# Reading a nanobody interface with a DUF1653 protein

The surface this nanobody covers belongs to a bacterial DUF1653 domain-containing protein. It combines several strands with nearby loops, and mixes hydrophobic side chains, charged groups and exposed backbone.

Target sequence: MIGGTYRHFKGNLYKVLAVAKHSETEARMVVYQKLYGEQDVWVRPYDMFLDMKETPEGFVKRFQLIQEI

Starting nanobody: QWQLVESGGGLVQAGGSLRLSCTASGFTFSKLYLAWYRQTAGNEREWVAFITDRGYIVYAKSVKGRFTISRDNAKNTVYLQMNSLKPEDTAVYYCATKDVSAPDDADMHWGQGTPVTVSS

Predicted complex (target, then binder):
Amino acid sequence: MIGGTYRHFKGNLYKVLAVAKHSETEARMVVYQKLYGEQDVWVRPYDMFLDMKETPEGFVKRFQLIQEI
Amino acid sequence: QWQLVESGGGLVQAGGSLRLSCTASGFTFSKLYLAWYRQTAGNEREWVAFITDRGYIVYAKSVKGRFTISRDNAKNTVYLQMNSLKPEDTAVYYCATKDVSAPDDADMHWGQGTPVTVSS
Repeated sequence: MIGGTYRHFKGNLYKVLAVAKHSETEARMVVYQKLYGEQDVWVRPYDMFLDMKETPEGFVKRFQLIQEI
Repeated sequence: QWQLVESGGGLVQAGGSLRLSCTASGFTFSKLYLAWYRQTAGNEREWVAFITDRGYIVYAKSVKGRFTISRDNAKNTVYLQMNSLKPEDTAVYYCATKDVSAPDDADMHWGQGTPVTVSS
């Protein structure tokens, strides 16, 4: 997971930088960076990063690991 | 207003090479996220390669080491160099793009496609 390149199911590319703990809720948070545009850094709850999206073709991973480096 | 025009497809023997081109107009090309997809009859389009405006590149496992995506922002063109072609690479190849500021769930813009046939 950490250091991996992920593809959003609509094509956007991200790199996971870390998994952090939210200081107030203690929830695990995935810290990831856009590999495009301004390359800004985002956070998302761990379970929401790994969730499935419903599409007309069925359920797909929201973010799929495509490169481990 | 915008157009994506693919070219370079055709018939080639297995082991051969082709270079696909896609010229974009009506976009700010330097702000584009660019991709190649391909589609065989009766199947959904599958992604082949992506290149971001920052130069990050990824390939589908089935083409890694054989295909090379590149972009020339001065010519508003994205390329797919396809080497060591196999009959399994036979498909219609589509150029696709998205502005880097578009929402993550926005659909890509698509070209009309260019057919590639690889004979055994």

All structures and binding outcomes here are computational estimates, and none has been measured. Numbering is sequential along each chain and follows no antibody scheme.

At the start, the binder's CDR1 places Y33 against target residues G11 to L13 and Y36. CDR2 reaches from target R7, L13 and I66 to the loop spanning L35 to Q39, while CDR3 meets target K10, N12, Y36 and G37. Each round changes the reference, the best design so far, and is compared with it.

## Round 1: D53S/M108I

For binding to the target, D53S/M108I is predicted to be highly detrimental. In the reference, binder D53 rests against target Y36 and hydrogen-bonds to the G37 backbone, while binder M108 only grazes target K10. The variant cannot be placed reliably, so neither change can be singled out.

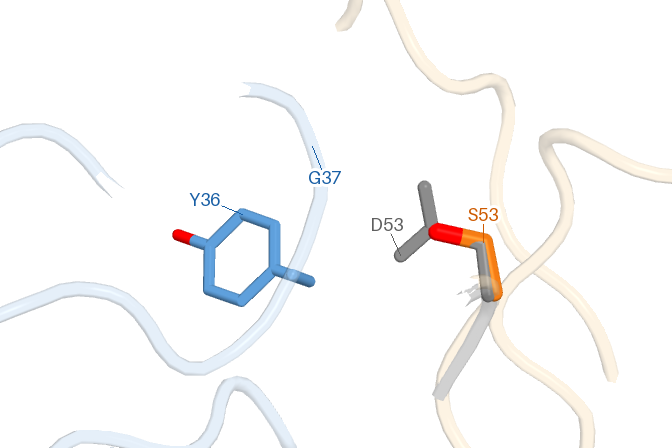
D53S laid onto the reference pose near target Y36 and G37, with the old side chain gray, the new one orange and target residues blue. Throughout, dashed lines are the polar contacts of just the one model drawn; the text counts only contacts that most of the models share.

## Round 2: F50E

For F50E, the model expects binding to hold. The binder's phenylalanine lies against target R7, G11 and L13. Glutamate keeps the L13 contact and forms a salt bridge with R7, but binder K98 loses its hydrogen bond to the target K10 backbone, and some framework contacts go. Gains and losses may cancel, and F50 stays.

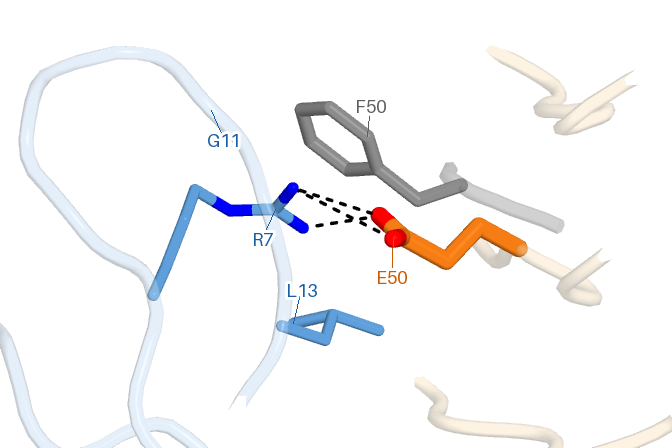
F50E beside target R7, G11 and L13.

## Round 3: V58Q

Once V58Q is introduced, the nanobody is predicted to bind neither more tightly nor more weakly. Valine touches target L13 and I66, whereas glutamine keeps I66, leaves L13 and hydrogen-bonds to Q67. This looks like an even trade, and the reference keeps V58.

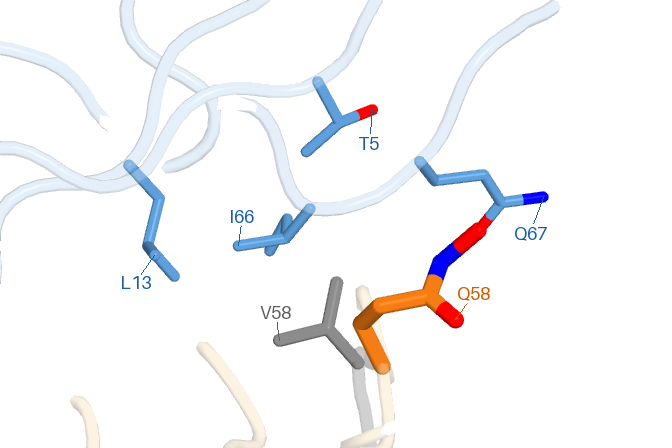
V58Q with target T5, L13, I66 and Q67.

## Round 4: Y33I

Given Y33I, the model expects improved binding. Tyrosine contacts target G11, N12, L13 and Y36 and hydrogen-bonds to the backbone of G11 and L13. Isoleucine keeps only Y36, while binder T52 gains contact with target L13. Perhaps the bulky ring crowds this spot despite its hydrogen bonds. Y33I enters the reference.

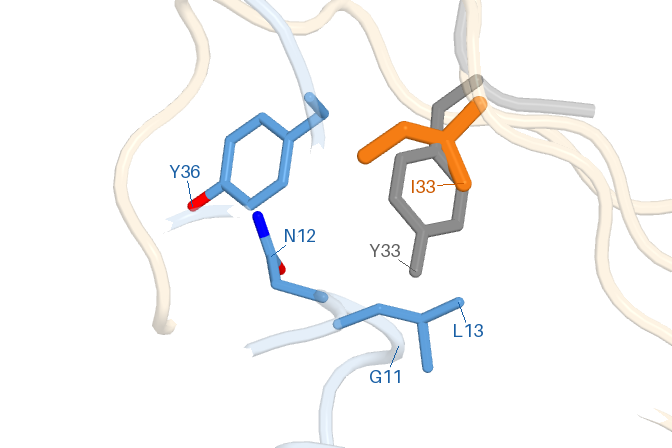
Y33I with target G11, N12, L13 and Y36.

## Round 5: Y56Q/V58M/K98R

The predicted outlook for Y56Q/V58M/K98R is strongly negative. In the reference, binder Y56 and V58 cover hydrophobic target residues L35, L13 and I66, and binder K98 hydrogen-bonds to target N12 and the K10 backbone. With all three replaced, no dependable binding geometry emerges, and the cause is unresolved.

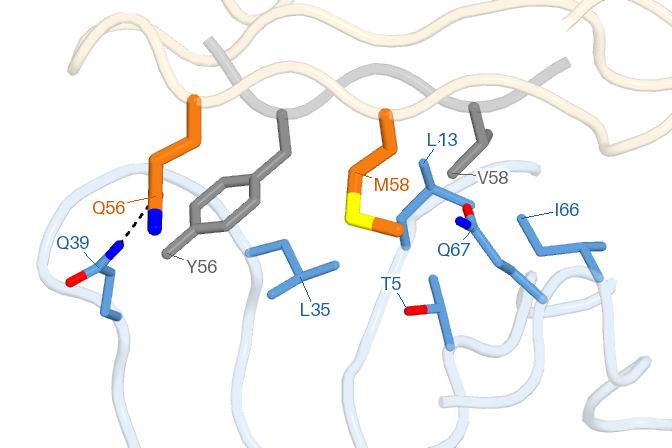
V58M and Y56Q near target L13, L35 and I66.

## Round 6: F50M/D53E/Y56W

Incorporating F50M/D53E/Y56W is expected to reduce affinity. These CDR2 replacements keep their predecessors' contacts, with methionine also reaching target L13 and tryptophan adding a hydrogen bond to target Q39. Binder D104 leaves target H8 but gains a salt bridge to target K34. The contacts do not explain the decline.

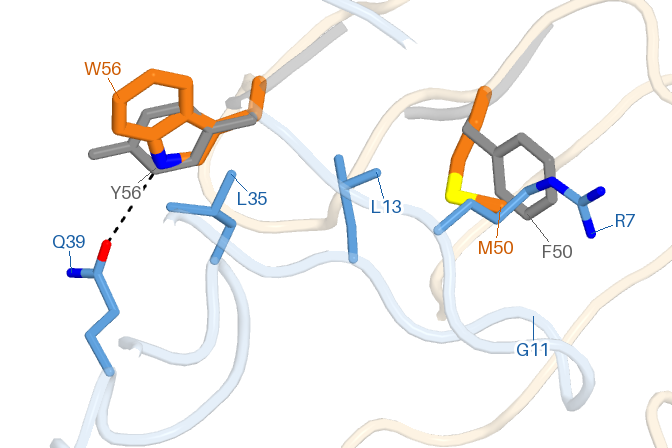
F50M and Y56W near target R7, L13, L35 and Q39.

## Round 7: K98S

For binding, K98S is modelled as severely detrimental. The binder's lysine hydrogen-bonds to target N12 and the K10 backbone, and with serine the model finds no convincing complex. Serine is presumably too short to span that gap. Because this change comes alone, it shows how much depends on position 98.

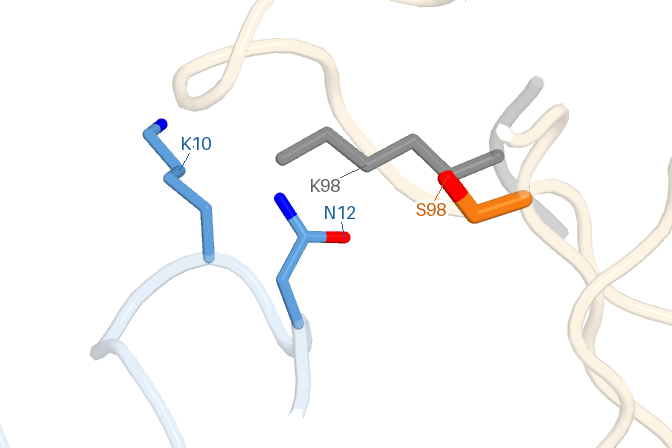
K98S beside target K10 and N12.

## Round 8: Y56H

For Y56H, the model expects binding to stay level. Both rings lie against target L35, and histidine adds a hydrogen bond to target Q39. That bond may yield little because polar groups give up water to pair. The reference keeps Y56.

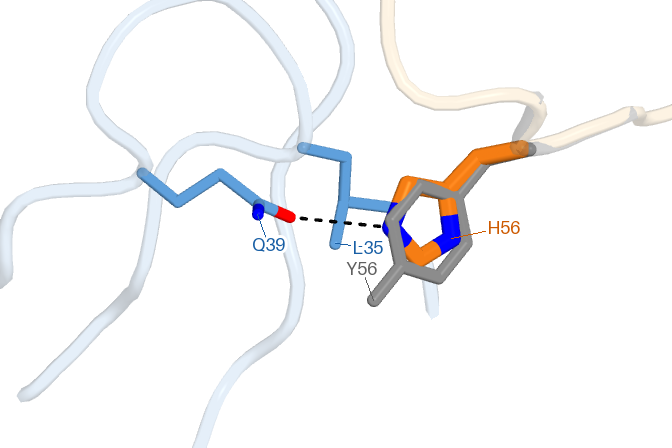
Y56H beside target L35 and Q39.

## Round 9: Y56I/V100S/D104L

With Y56I/V100S/D104L introduced, predicted binding is about as tight as before. Binder I56 still meets target L35, and binder S100 keeps target Y36 but loses G37. Leucine at 104 gives up aspartate's hydrogen bonds to target Y14 and Y36 and sits against H8 and N12. The combination is tolerated but not carried forward.

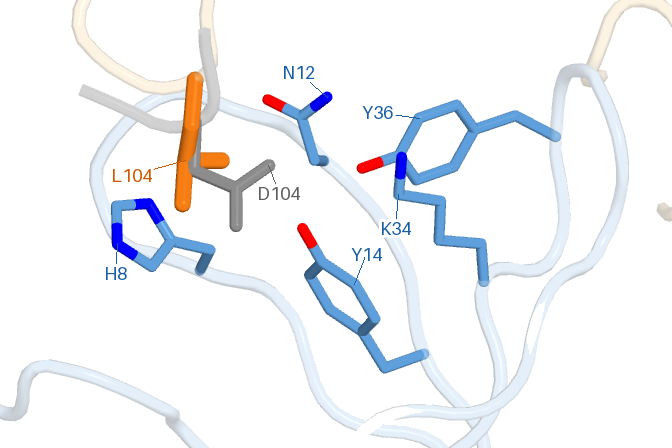
D104L near target H8, N12, Y14 and Y36.

## Round 10: V100N/D104R/D105E

Given V100N/D104R/D105E, the model expects greatly diminished binding, and it cannot settle on a pose. The changes replace a hydrophobic contact with target Y36 and reverse the charge near target H8 and Y14. Arginine may suit this region poorly, since the target also presents K10 and R44, but that change is not isolated.

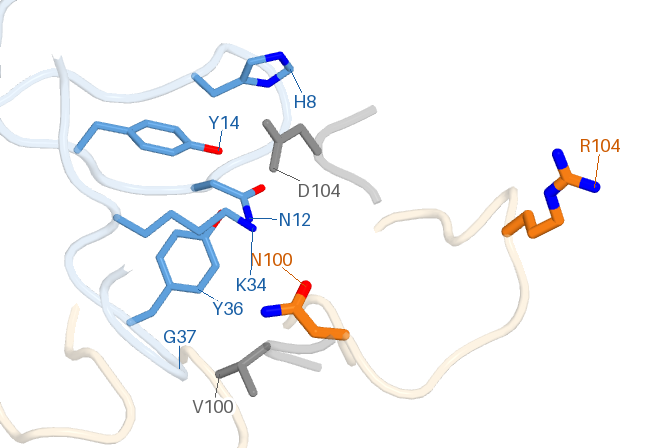
D104R and V100N laid onto the reference pose near target H8, Y14, Y36 and G37.

## Round 11: I33Y/K98R/V100Y

The computed outlook for I33Y/K98R/V100Y is sharply negative. Binder I33 and V100 both touch target Y36, so two tyrosines could crowd it, while arginine alters the group that bonds to target K10 and N12. Without a trustworthy structure for the variant, this remains conjecture.

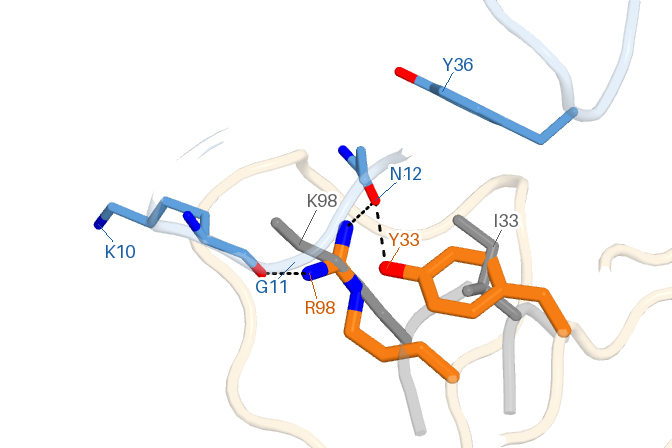
I33Y and K98R with target K10, G11, N12 and Y36.

## Round 12: V100Y/D105P/A106D

Incorporating V100Y/D105P/A106D is predicted to lower affinity. In the reference, binder V100 lies against target Y36 and G37, while binder D105 and A106 scarcely reach target K10. The variant's placement is uncertain. Tyrosine's bulk or proline's backbone restriction could disturb CDR3.

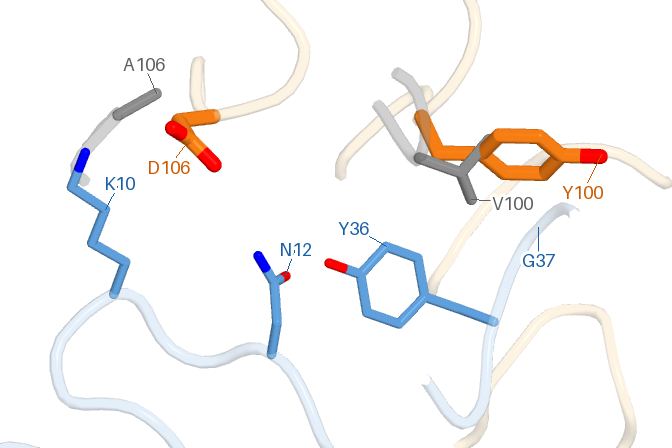
V100Y and A106D with target K10, N12, Y36 and G37.

## Round 13: R54S/Y56H

For binding to the target, R54S/Y56H is computed to be detrimental. Binder R54 lies along target Y36 and Q39 and hydrogen-bonds to the G37 backbone. Serine loses those contacts, although both new residues bond to the target L35 backbone. Since Y56H alone is neutral, losing the long arginine is the likelier cause.

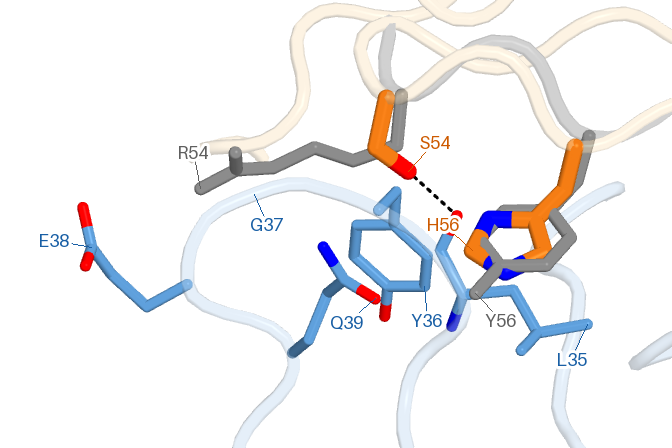
R54S and Y56H beside target L35, Y36, G37 and Q39.

## Round 14: D107L

For D107L, the model expects binding to fall. Binder D107 forms a salt bridge with target K10. Leucine still touches that lysine but cannot complement its charge, which suggests that the ion pair is what matters.

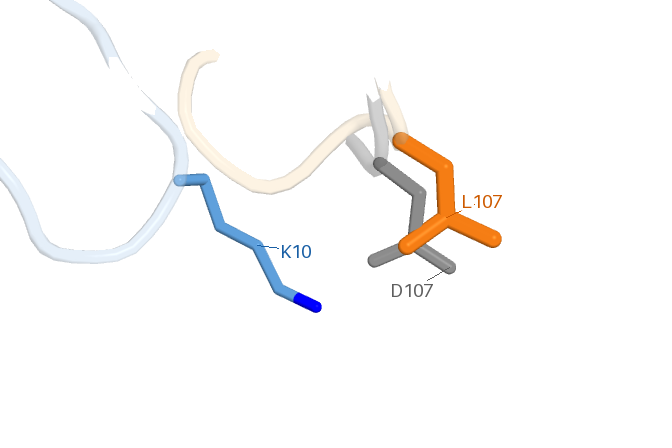
D107L beside target K10.

## Round 15: I33L/F50N/D104S

Once I33L/F50N/D104S is introduced, the nanobody is predicted to bind more tightly. Binder L33 touches target N12 as well as Y36. At 50, contact with target R7 and G11 gives way to a hydrogen bond to the G11 backbone. Binder S104 drops the bonds to target Y14 and Y36 but makes a backbone hydrogen bond with target H8. Credit cannot be divided, and all three changes enter the reference.

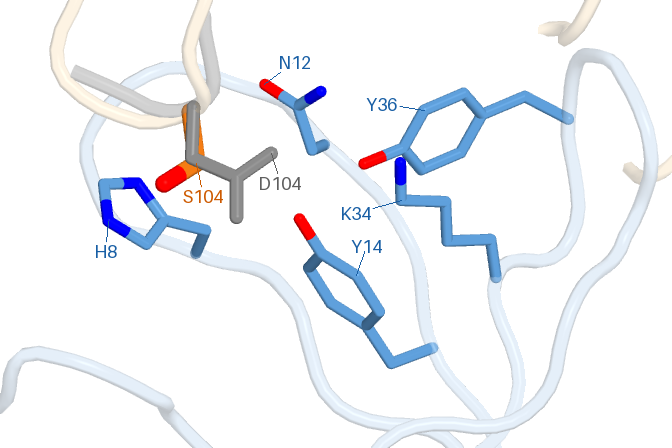
D104S near target H8, N12, Y14 and Y36.

## Round 16: D105I/A106Q

Given D105I/A106Q, the model expects much poorer binding. Both binder residues previously sit at the fringe, near target K10. Now isoleucine meets target L13, I66 and Q67, and glutamine touches target L35 and hydrogen-bonds to T5. These contacts belong to a different pose, so they are not additions to the existing interface.

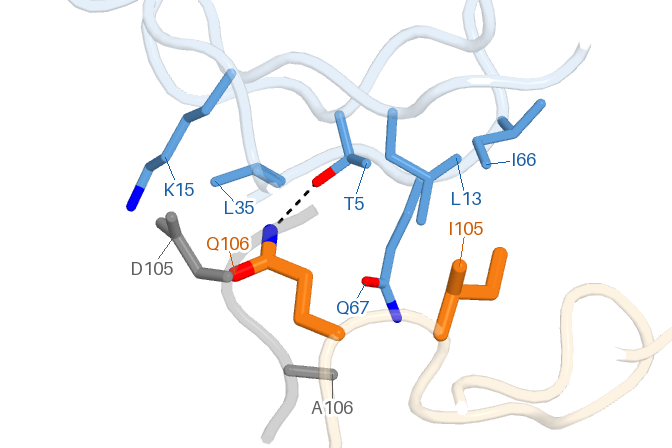
D105I and A106Q, with the old binder overlaid, near target T5, L13, L35, I66 and Q67.

## Round 17: L33S/S104E

The predicted outlook for L33S/S104E is positive. Where serine at 104 meets only target H8, glutamate hydrogen-bonds to H8 and Y14 and forms a salt bridge with target R44, plausibly through its combination of reach and charge. Binder S33 leaves target N12 and only brushes Y36. Binder N50 trades its target G11 bond for contact with L13, and binder E44 no longer sits near the like-charged target E57. Neither change is isolated, and both enter the reference.

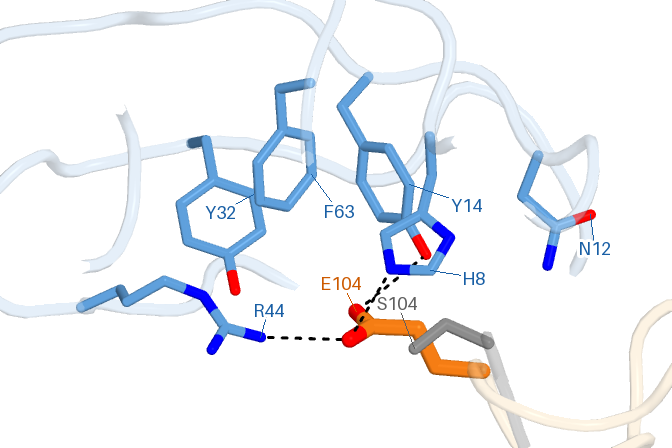
S104E near target H8, Y14 and R44.

## Round 18: Y59I/K98R/V100I

Incorporating Y59I/K98R/V100I is expected to weaken affinity. Binder I59 makes no lasting contact, binder I100 retains target Y36 and G37, and arginine at 98 adds contacts along target K10 to N12. However, binder E104 loses its bond to target Y14, and binder Y56 switches its bond from target Q39 to T5. The larger side chains may shift the surrounding fit.

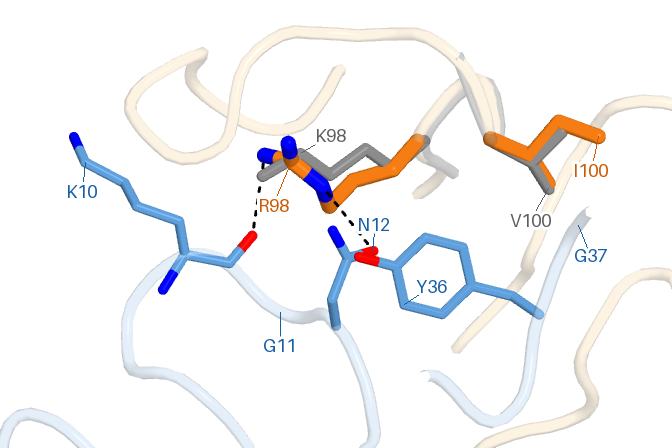
K98R and V100I with target K10, N12, Y36 and G37.

## Round 19: E104D/D105A/A106P

For binding, E104D/D105A/A106P is predicted to be very detrimental, and the model offers no reliable arrangement. The shorter aspartate may not reproduce glutamate's links to target H8, Y14 and R44. Yet earlier references dock with D104, so the neighbouring changes, near target K10, may also distort the binder's loop.

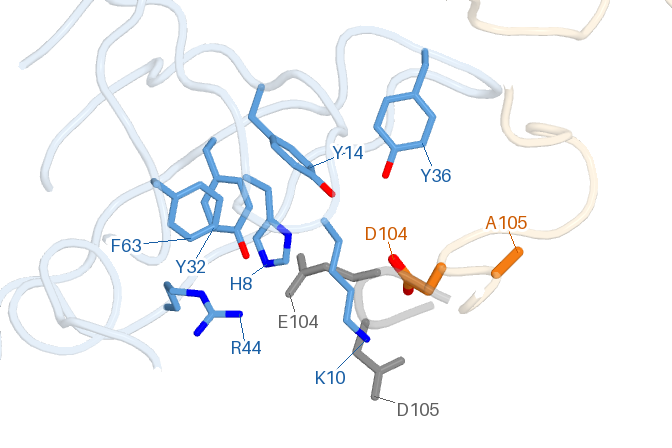
E104D and D105A near target H8, K10, Y14 and R44.

## Y33S/F50N/D104E and what the target wants

The best design overall comes from round 17 and differs from the start by Y33S/F50N/D104E. Its predicted binding is far better than the start's, with moderate confidence in the modelled interface.

Final nanobody: QWQLVESGGGLVQAGGSLRLSCTASGFTFSKLSLAWYRQTAGNEREWVANITDRGYIVYAKSVKGRFTISRDNAKNTVYLQMNSLKPEDTAVYYCATKDVSAPEDADMHWGQGTPVTVSS

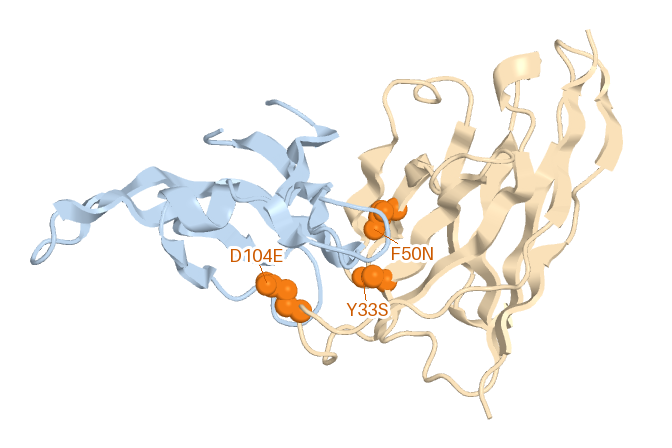
The whole final complex, with the target pale blue, the binder pale orange and side chains that differ from the start as orange spheres.

The predictions favor a CDR3 with well-placed charges: lysine at 98 against the target K10 backbone and N12, aspartate at 107 paired with target K10, and glutamate at 104 reaching target H8, Y14 and R44. Single changes support the first two, while the third rests on a combined change.

Along the target's L35 to Q39 loop, they favor keeping binder T52, D53 and the long R54, with a compact residue at 100. Binder position 33 does better with something smaller than tyrosine. Positions 50 and 58 tolerate polar side chains, and 56 accepts tyrosine, histidine or, in combination, isoleucine against target L35.

The predictions argue most directly against shortening binder K98 to serine or replacing D107 with a hydrophobic residue. Arginine at 98 or 104, larger residues at 100, and changes at 53, 54, 105 or 106 also warrant caution: every variant carrying them is predicted to bind worse, though each is tested only alongside other changes.